The surface this nanobody covers is a stretch of helices on a Sel1 repeat family protein from Gammaproteobacteria. Leucines, alanines, a tyrosine and a tryptophan share it with two aspartates and several uncharged polar residues.

Target sequence: MNIRASFTAASLVALSLFMFELNASDFDKQQRPKVESESQNQLATMALSEAYYGDSAAQIEIGHRYLTGDGVEKDEKKAARWFEIAALDGDPEAQTQLALLYASGTGVNQNYSQAIVWLGKAAKQDHDDALDLLHWMSQAAH

Starting nanobody: QVQLVESGGGLVQPGRSLRLSCAASGYLSKYNIHAWYRQAPGKQRELVASIISTGLTNYADSVKGRFTISRDNGKNTVYLQMNSLKPEDTAVYYCNVGSRSYWGQGTQVTVSS

Structure prediction before any mutation:
């Protein structure tokens, strides 16, 4: 058994630091929500648990939930951090999402050069969305 | 698995406005590129407007300044506001999500005096 192929040293350090910051705040927000929000809060809690264990799909899911406030309090900086953790581990969907946050300045300071770098990393993995976005951005900039 | 339904098309006089809506059955926020295409009789389908998840937009030259694309993630809907309509805007308009992945059935817009 060896799961180290799912993690780089940089992604493990970032996850460890980020998990330390999250433990005191995010789990305290599990109060009795309204009926409509109870199932979304439960789904967000499950996604957070899986994200803490390094599941890239869960890290991307919780990143999206923080962007929209779905089952968690909206927090664009936390969204960017979760996408960054998965992106550092090489997940091309996370790299694409992080690039979009840099392009818009959502949760991070706006930086088009960083957006292109992250899209390039995803595109090198033949991620169709990243390839399409690079093409789109080159046309929109002109 | 996203299903798209366009609405808001119709017959209007030149100079009038229409607003097209594209309602999605899933989270639009998971998809980074949303677009409206159109196809006039005897012509190839062409891009009209596109928006990426950052809010940046791109428009065909023929519609710049008249059409506005927007999206509302809370309603899972993408809009095309079409002002100052001209007869050459007559076409079936198609919603597109995920660049190549999901297409609506189309809504007819006819601009005729």
């Amino acid at each position: 058994m060896n799961i180290r192929a799912s993690f780089t040293a940089a992604s493990l350090v970032a996850l460890s630091l980020f998990m330390f910051e999250l433990n005191a705040s995010d789990f305290d927000k599990q109060q009795r929500p309204k009926v409509e929000s109870e199932s979304q809060n439960q789904l967000a809690t499950m996604a957070l648990s899986e994200a803490y264990y390094g599941d890239s799909a869960a890290q991307i899911e919780i990143g999206h939930r923080y962007l929209t406030g779905d089952g968690v309090e909206k927090d664009e900086k936390k969204a960017a951090r979760w996408f960054e953790i998965a992106a550092l581990d090489g997940d091309p969907e996370a790299q694409t999402q992080l690039a979009l946050l840099y392009a818009s300045g959502t949760g991070v300071n706006q930086n088009y050069s960083q957006a292109i770098v992250w899209l390039g990393k995803a595109a090198k993995q033949d991620h169709d969305d990243a390839l399409d976005l690079l093409h789109w951005m080159s046309q929109a900039a002109h | 698995q996203v299903q798209l339904v366009e609405s808001g098309g119709g017959l209007v006089q030149p100079g009038r406005s229409l607003r097209l809506s594209c309602a999605a059955s899933g989270y639009l926020s998971k998809y980074n590129i949303h677009a409206w295409y159109r196809q006039a009789p005897g012509k190839q389908r062409e891009l009209v407007a596109s928006i990426i998840s950052t809010g940046l937009t791109n428009y065909a030259d023929s519609v710049k300044g008249r059409f506005t694309i927007s999206r509302d993630n809370g309603k899972n809907t993408v809009y095309l506001q079409m002002n100052s309509l001209k007869p050459e805007d007559t076409a079936v308009y198609y919603c597109n999500v995920g660049s190549r992945s999901y297409w609506g059935q189309g809504t007819q817009v006819t601009v005729s005096s």

Every structure and binding effect described here is inferred by computation, not observed in an experiment. Residues are numbered sequentially along each chain, without an antibody numbering scheme. Each design is compared with the reference, the best sequence so far, and its substitutions are carried forward only if it becomes the new reference.

Q: Ser99, in the binder's CDR3 loop, rests against target Asp132 and hydrogen-bonds to it. What does S99H do?

A: Computed binding holds about level. The nanobody shifts, His99 touches and hydrogen-bonds to target His135 instead, and binder Leu56 reaches target Ala103. One polar contact seems to stand in for another.

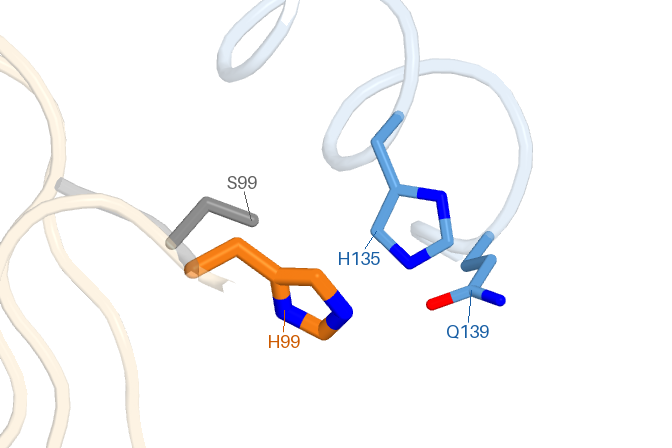
S99H near target His135 and Gln139, with the old side chain gray, the new one orange and target residues blue. Dashes in these pictures mark polar contacts in a single prediction; only those that persist from model to model count as bonds in the text.

Q: In CDR1, Asn32 hydrogen-bonds to target Gln97 and Asp129 and lies against Leu100 and Leu133. How does N32T fare?

A: Computed binding goes down, and the nanobody cannot be placed reliably. Threonine is probably too short to reproduce the amide's hydrogen bonds.

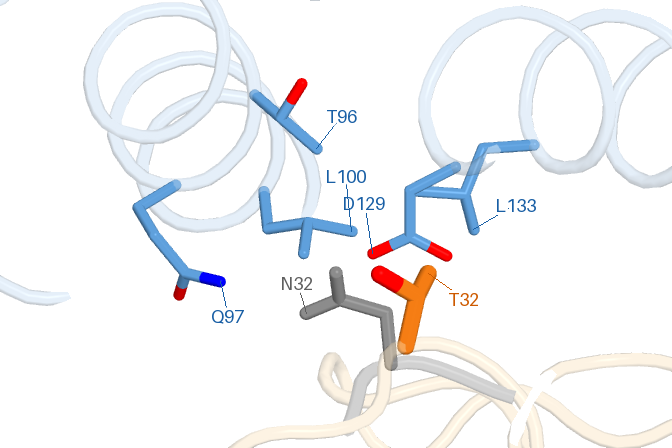
N32T overlaid on the reference pose, by target Gln97, Leu100, Asp129 and Leu133.

Q: Next door, binder Ile33 touches target Asp132 and Leu133. What happens with I33K?

A: The substitution lowers computed binding and leaves the pose uncertain. Lysine could in principle pair with the aspartate, but its charge may sit poorly beside the leucine.

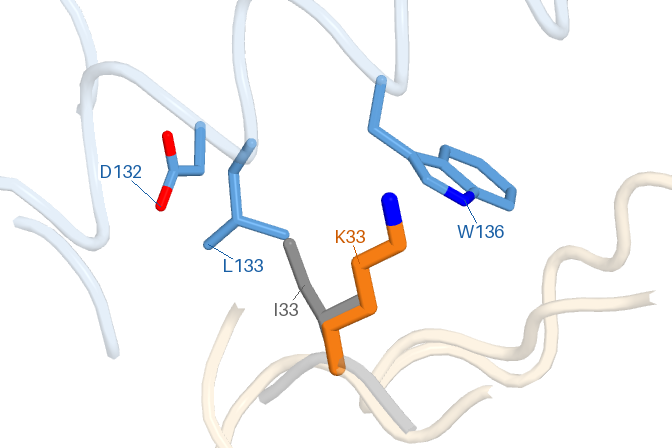
I33K overlaid on the reference pose, by target Asp132, Leu133 and Trp136.

Q: Arg100 in CDR3 forms salt bridges with target Asp128 and Asp132. What comes of R100Y?

A: Computed binding is essentially unchanged. Tyr100 finds no lasting partner, while binder Ile52 and Leu56 pick up target Leu100 and Ala103, respectively. Either the salt bridges contribute little or the added packing offsets their loss.

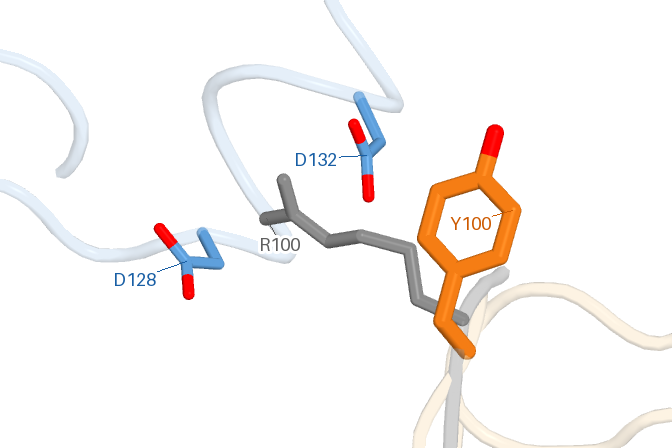
R100Y with target Asp128 and Asp132.

Q: What about N32D+I33L, which replaces both the amide bonded to target Gln97 and Asp129 and the isoleucine against Asp132 and Leu133?

A: Computed binding falls, with no dependable pose. A negative charge beside target Asp129 is a plausible cause, though the two substitutions cannot be separated.

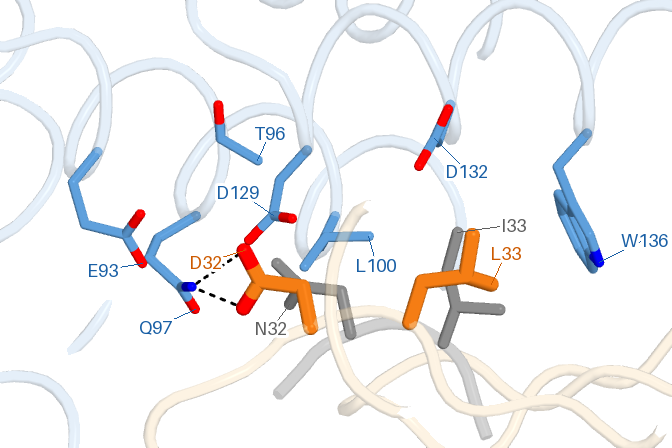
N32D+I33L among target Gln97, Leu100, Asp129 and Asp132.

Q: Over in CDR2, Thr54 leans on target Leu100 and Ser104. What does T54K bring?

A: Down goes computed binding, and no clear arrangement emerges. A long, charged side chain probably fits badly against this partly nonpolar spot.

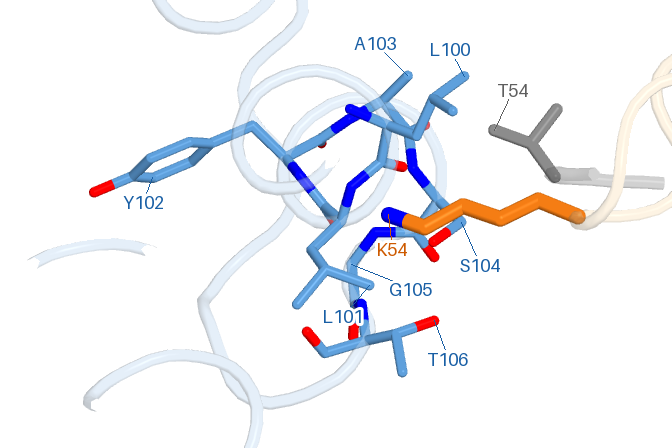
T54K overlaid on the reference pose, by target Leu100, Leu101 and Ser104.

Q: Binder Ser99 offers a hydroxyl to target Asp132. What is the effect of S99T?

A: There is no real change in computed binding. Thr99 touches target Asp128 and Asp132 without the hydrogen bond, and binder Arg100 loses its salt bridge to Asp132. These polar links appear to matter little.

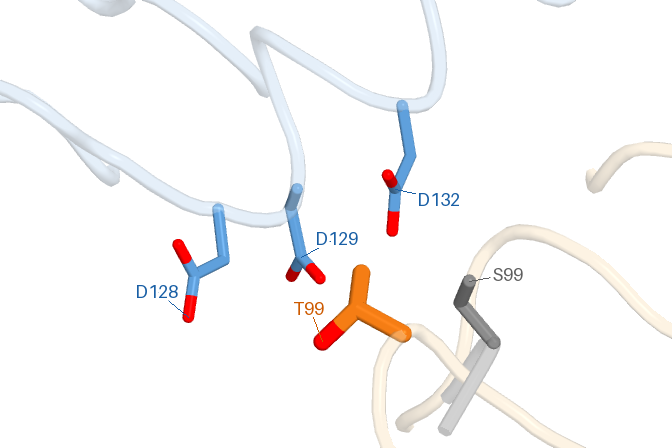
S99T beside target Asp128, Asp129 and Asp132.

Q: In CDR2, Thr54 meets target Leu100 and Ser104, and binder Leu56 meets target Trp136. How does T54V+L56M compare?

A: Computed binding goes up sharply, making this the new reference. Val54 keeps threonine's partners, Met56 spans target Ala103, Ser104 and Trp136, and binder Ile33 now reaches Trp136 too. Valine trades a hydroxyl for a methyl, which should suit the neighboring leucine, while flexible methionine can cover more surface. Either or both could account for the gain.

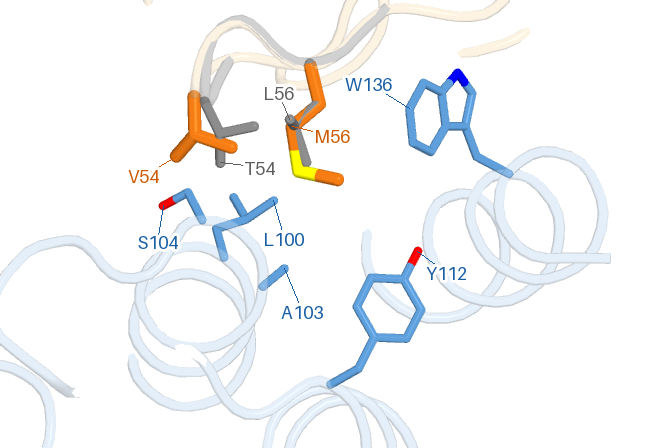
T54V+L56M with target Leu100, Ala103, Ser104, Tyr112 and Trp136.

Q: Ser50 in CDR2 hydrogen-bonds to target Trp136. Where does S50F lead?

A: To a steep drop in computed binding and an unresolved pose. Phenylalanine cannot make that hydrogen bond, and its ring probably crowds the tryptophan.

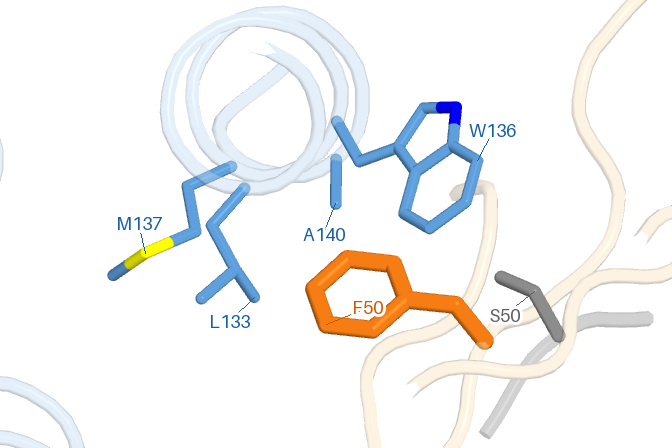
S50F near target Leu133, Trp136, Met137 and Ala140.

Q: Asn58, also in CDR2, lies against target Trp136. What does N58L change?

A: Computed binding rises, and N58L joins the reference. Leu58 stays on the tryptophan, and binder Ser50 now nestles against it as well. A nonpolar side chain likely matches the indole ring better than an amide does.

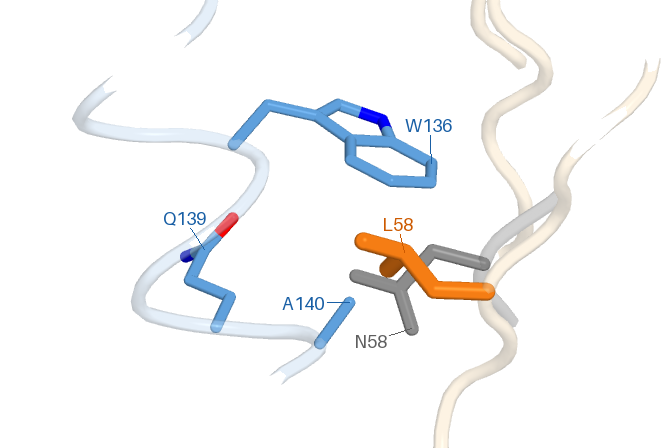
N58L beside target Trp136, Gln139 and Ala140.

Q: Binder Ile33 now touches target Asp132, Leu133 and Trp136. How does I33M turn out?

A: This design has lower computed binding. Met33 keeps the same partners, but binder Asn32 loses its packing with target Leu133, as does binder Ser50 with target Trp136. Isoleucine's compact, branched shape may help seat its neighbors.

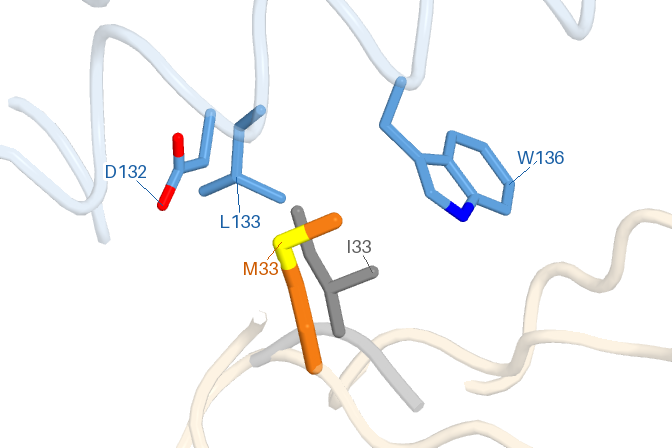
I33M with target Asp132, Leu133 and Trp136.

Q: Binder Val54 sits on target Leu100 and Ser104, while Gly98 in CDR3 only grazes target Asp132. What follows from V54R+G98P?

A: Computed binding plunges, and the model settles on no trustworthy placement. Arginine may bring the same trouble as lysine at position 54, and proline may distort CDR3, but their shares are unknown.

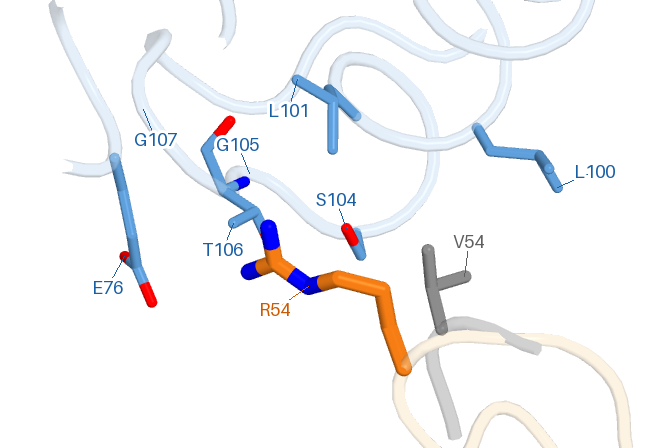
V54R overlaid on the reference pose, by target Leu100, Leu101 and Ser104.

Q: And V54Q alone, at that same contact with target Leu100 and Ser104?

A: Computed binding goes far down. Gln54 keeps target Ser104 but exchanges Leu100 for Leu101, and binder Leu58 gains target Gln139. Taken with lysine and arginine, this suggests that long polar side chains do not suit position 54.

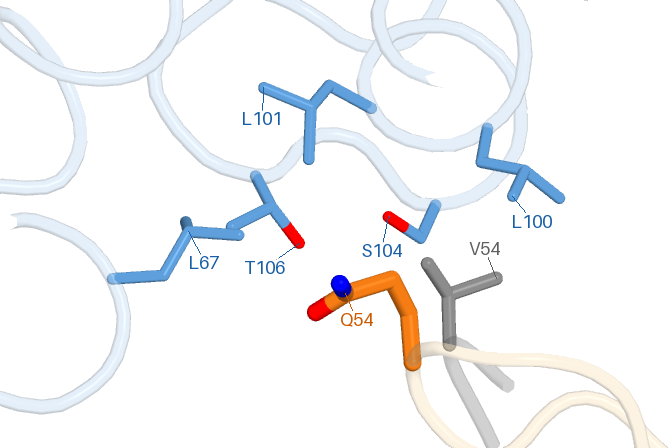
V54Q among target Leu100, Leu101 and Ser104.

Q: Thr57 in CDR2 just brushes target Trp136. What does T57R do?

A: It brings computed binding down. Arg57 is similarly remote from the tryptophan, and binder Leu58 adds a contact with target Gln139. These contacts do not explain the decline.

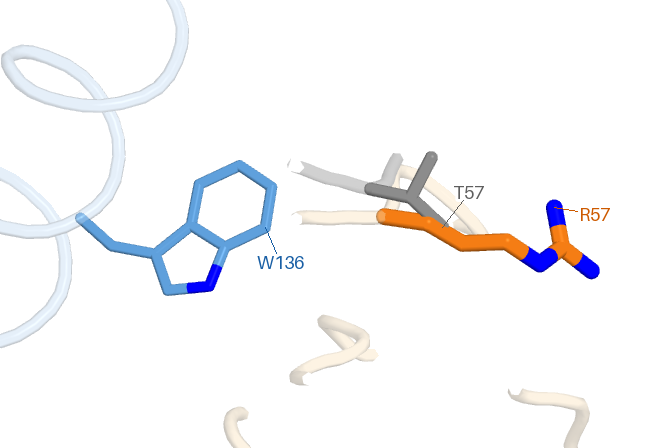
T57R with target Trp136.

Q: Binder Ser50 both touches and hydrogen-bonds to target Trp136. How does S50D fare?

A: The loss in computed binding is large, and the pose is in doubt. Burying a charge against the ring is probably costly. With phenylalanine also disfavored, the site seems to call for something small and neutral.

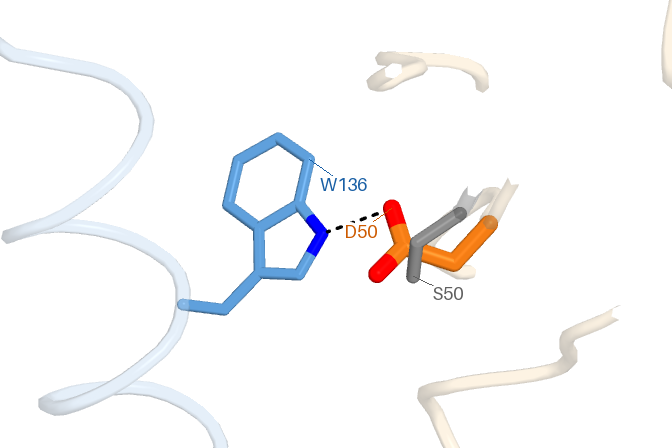
S50D beside target Trp136.

Q: Ile52 in CDR2 presses against target Leu133 and Trp136. What happens with its isomer, in I52L?

A: Computed binding goes up, so this design becomes the reference. Leu52 has the same partners, and binder Met56 picks up target Ser104, a contact also seen when the methionine first appears. Moving the branch point may give a closer fit, though the contacts alone do not establish that.

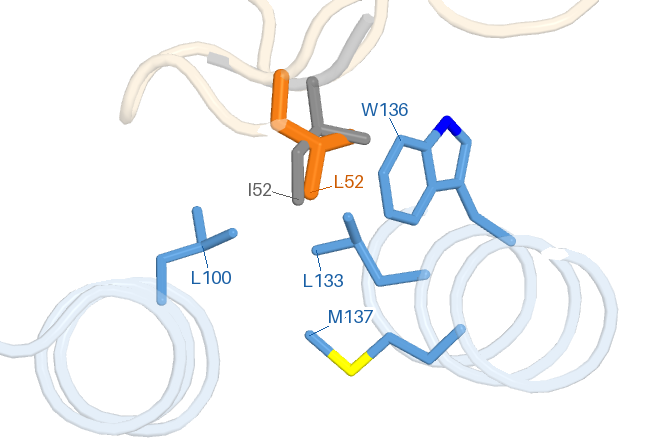
I52L among target Leu100, Leu133, Trp136 and Met137.

Q: Binder Ile33 contacts target Asp132, Leu133 and Trp136, while binder Met56 now covers target Ala103, Ser104, Tyr112 and Trp136. What is the result of I33T+M56L?

A: Computed binding drops a long way. Thr33 only skims target Leu133 and Trp136, and Leu56 keeps Ala103 and Trp136 but loses Ser104 and Tyr112. Thinner packing at both sites is the likely cause, with neither substitution tested alone.

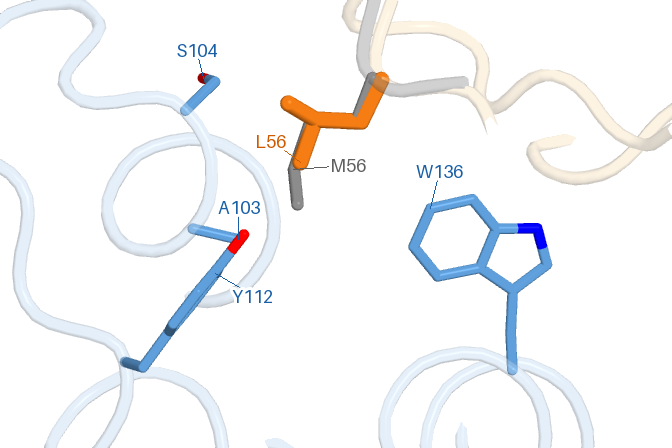
M56L with target Ala103, Ser104, Tyr112 and Trp136.

The best design overall carries I52L+T54V+L56M+N58L, all in CDR2. Its computed binding is far above that of the starting nanobody, and its interface is predicted with confidence.

Final sequence: QVQLVESGGGLVQPGRSLRLSCAASGYLSKYNIHAWYRQAPGKQRELVASILSVGMTLYADSVKGRFTISRDNGKNTVYLQMNSLKPEDTAVYYCNVGSRSYWGQGTQVTVSS

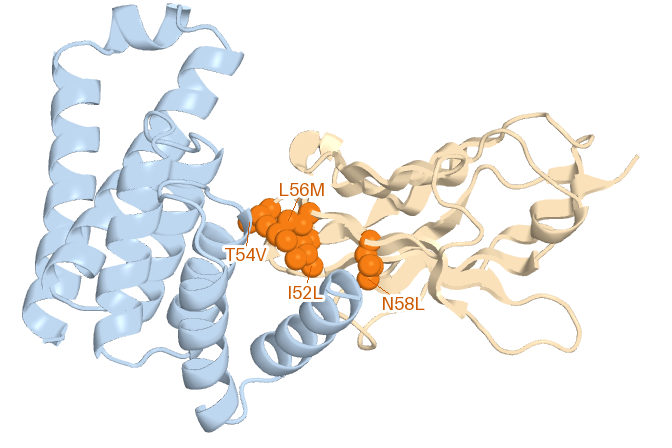
The whole final complex, with the target pale blue, the binder pale orange and the substituted side chains as orange spheres.

For this target, the predictions favor a nonpolar CDR2 gathered around Trp136 and the nearby leucines. On the binder, that means leucine at 52 against target Leu133 and Trp136, and compact valine at 54 against Leu100 and Ser104. It also means methionine at 56, reaching from target Trp136 to Ala103, Ser104 and Tyr112, and leucine at 58 over Trp136, Gln139 and Ala140. The valine and methionine are supported as a pair.

The predictions also favor keeping binder Ser50 as a small, neutral hydrogen-bond partner for the tryptophan, binder Ile33 for its branched packing, and binder Asn32 for its amide bonds to target Gln97 and Asp129. CDR3 positions 99 and 100 tolerate the substitutions tried. The changes to avoid, by these predictions, are bulk or charge at 50, long polar side chains at 54, arginine at 57, and the tested replacements at 32 and 33.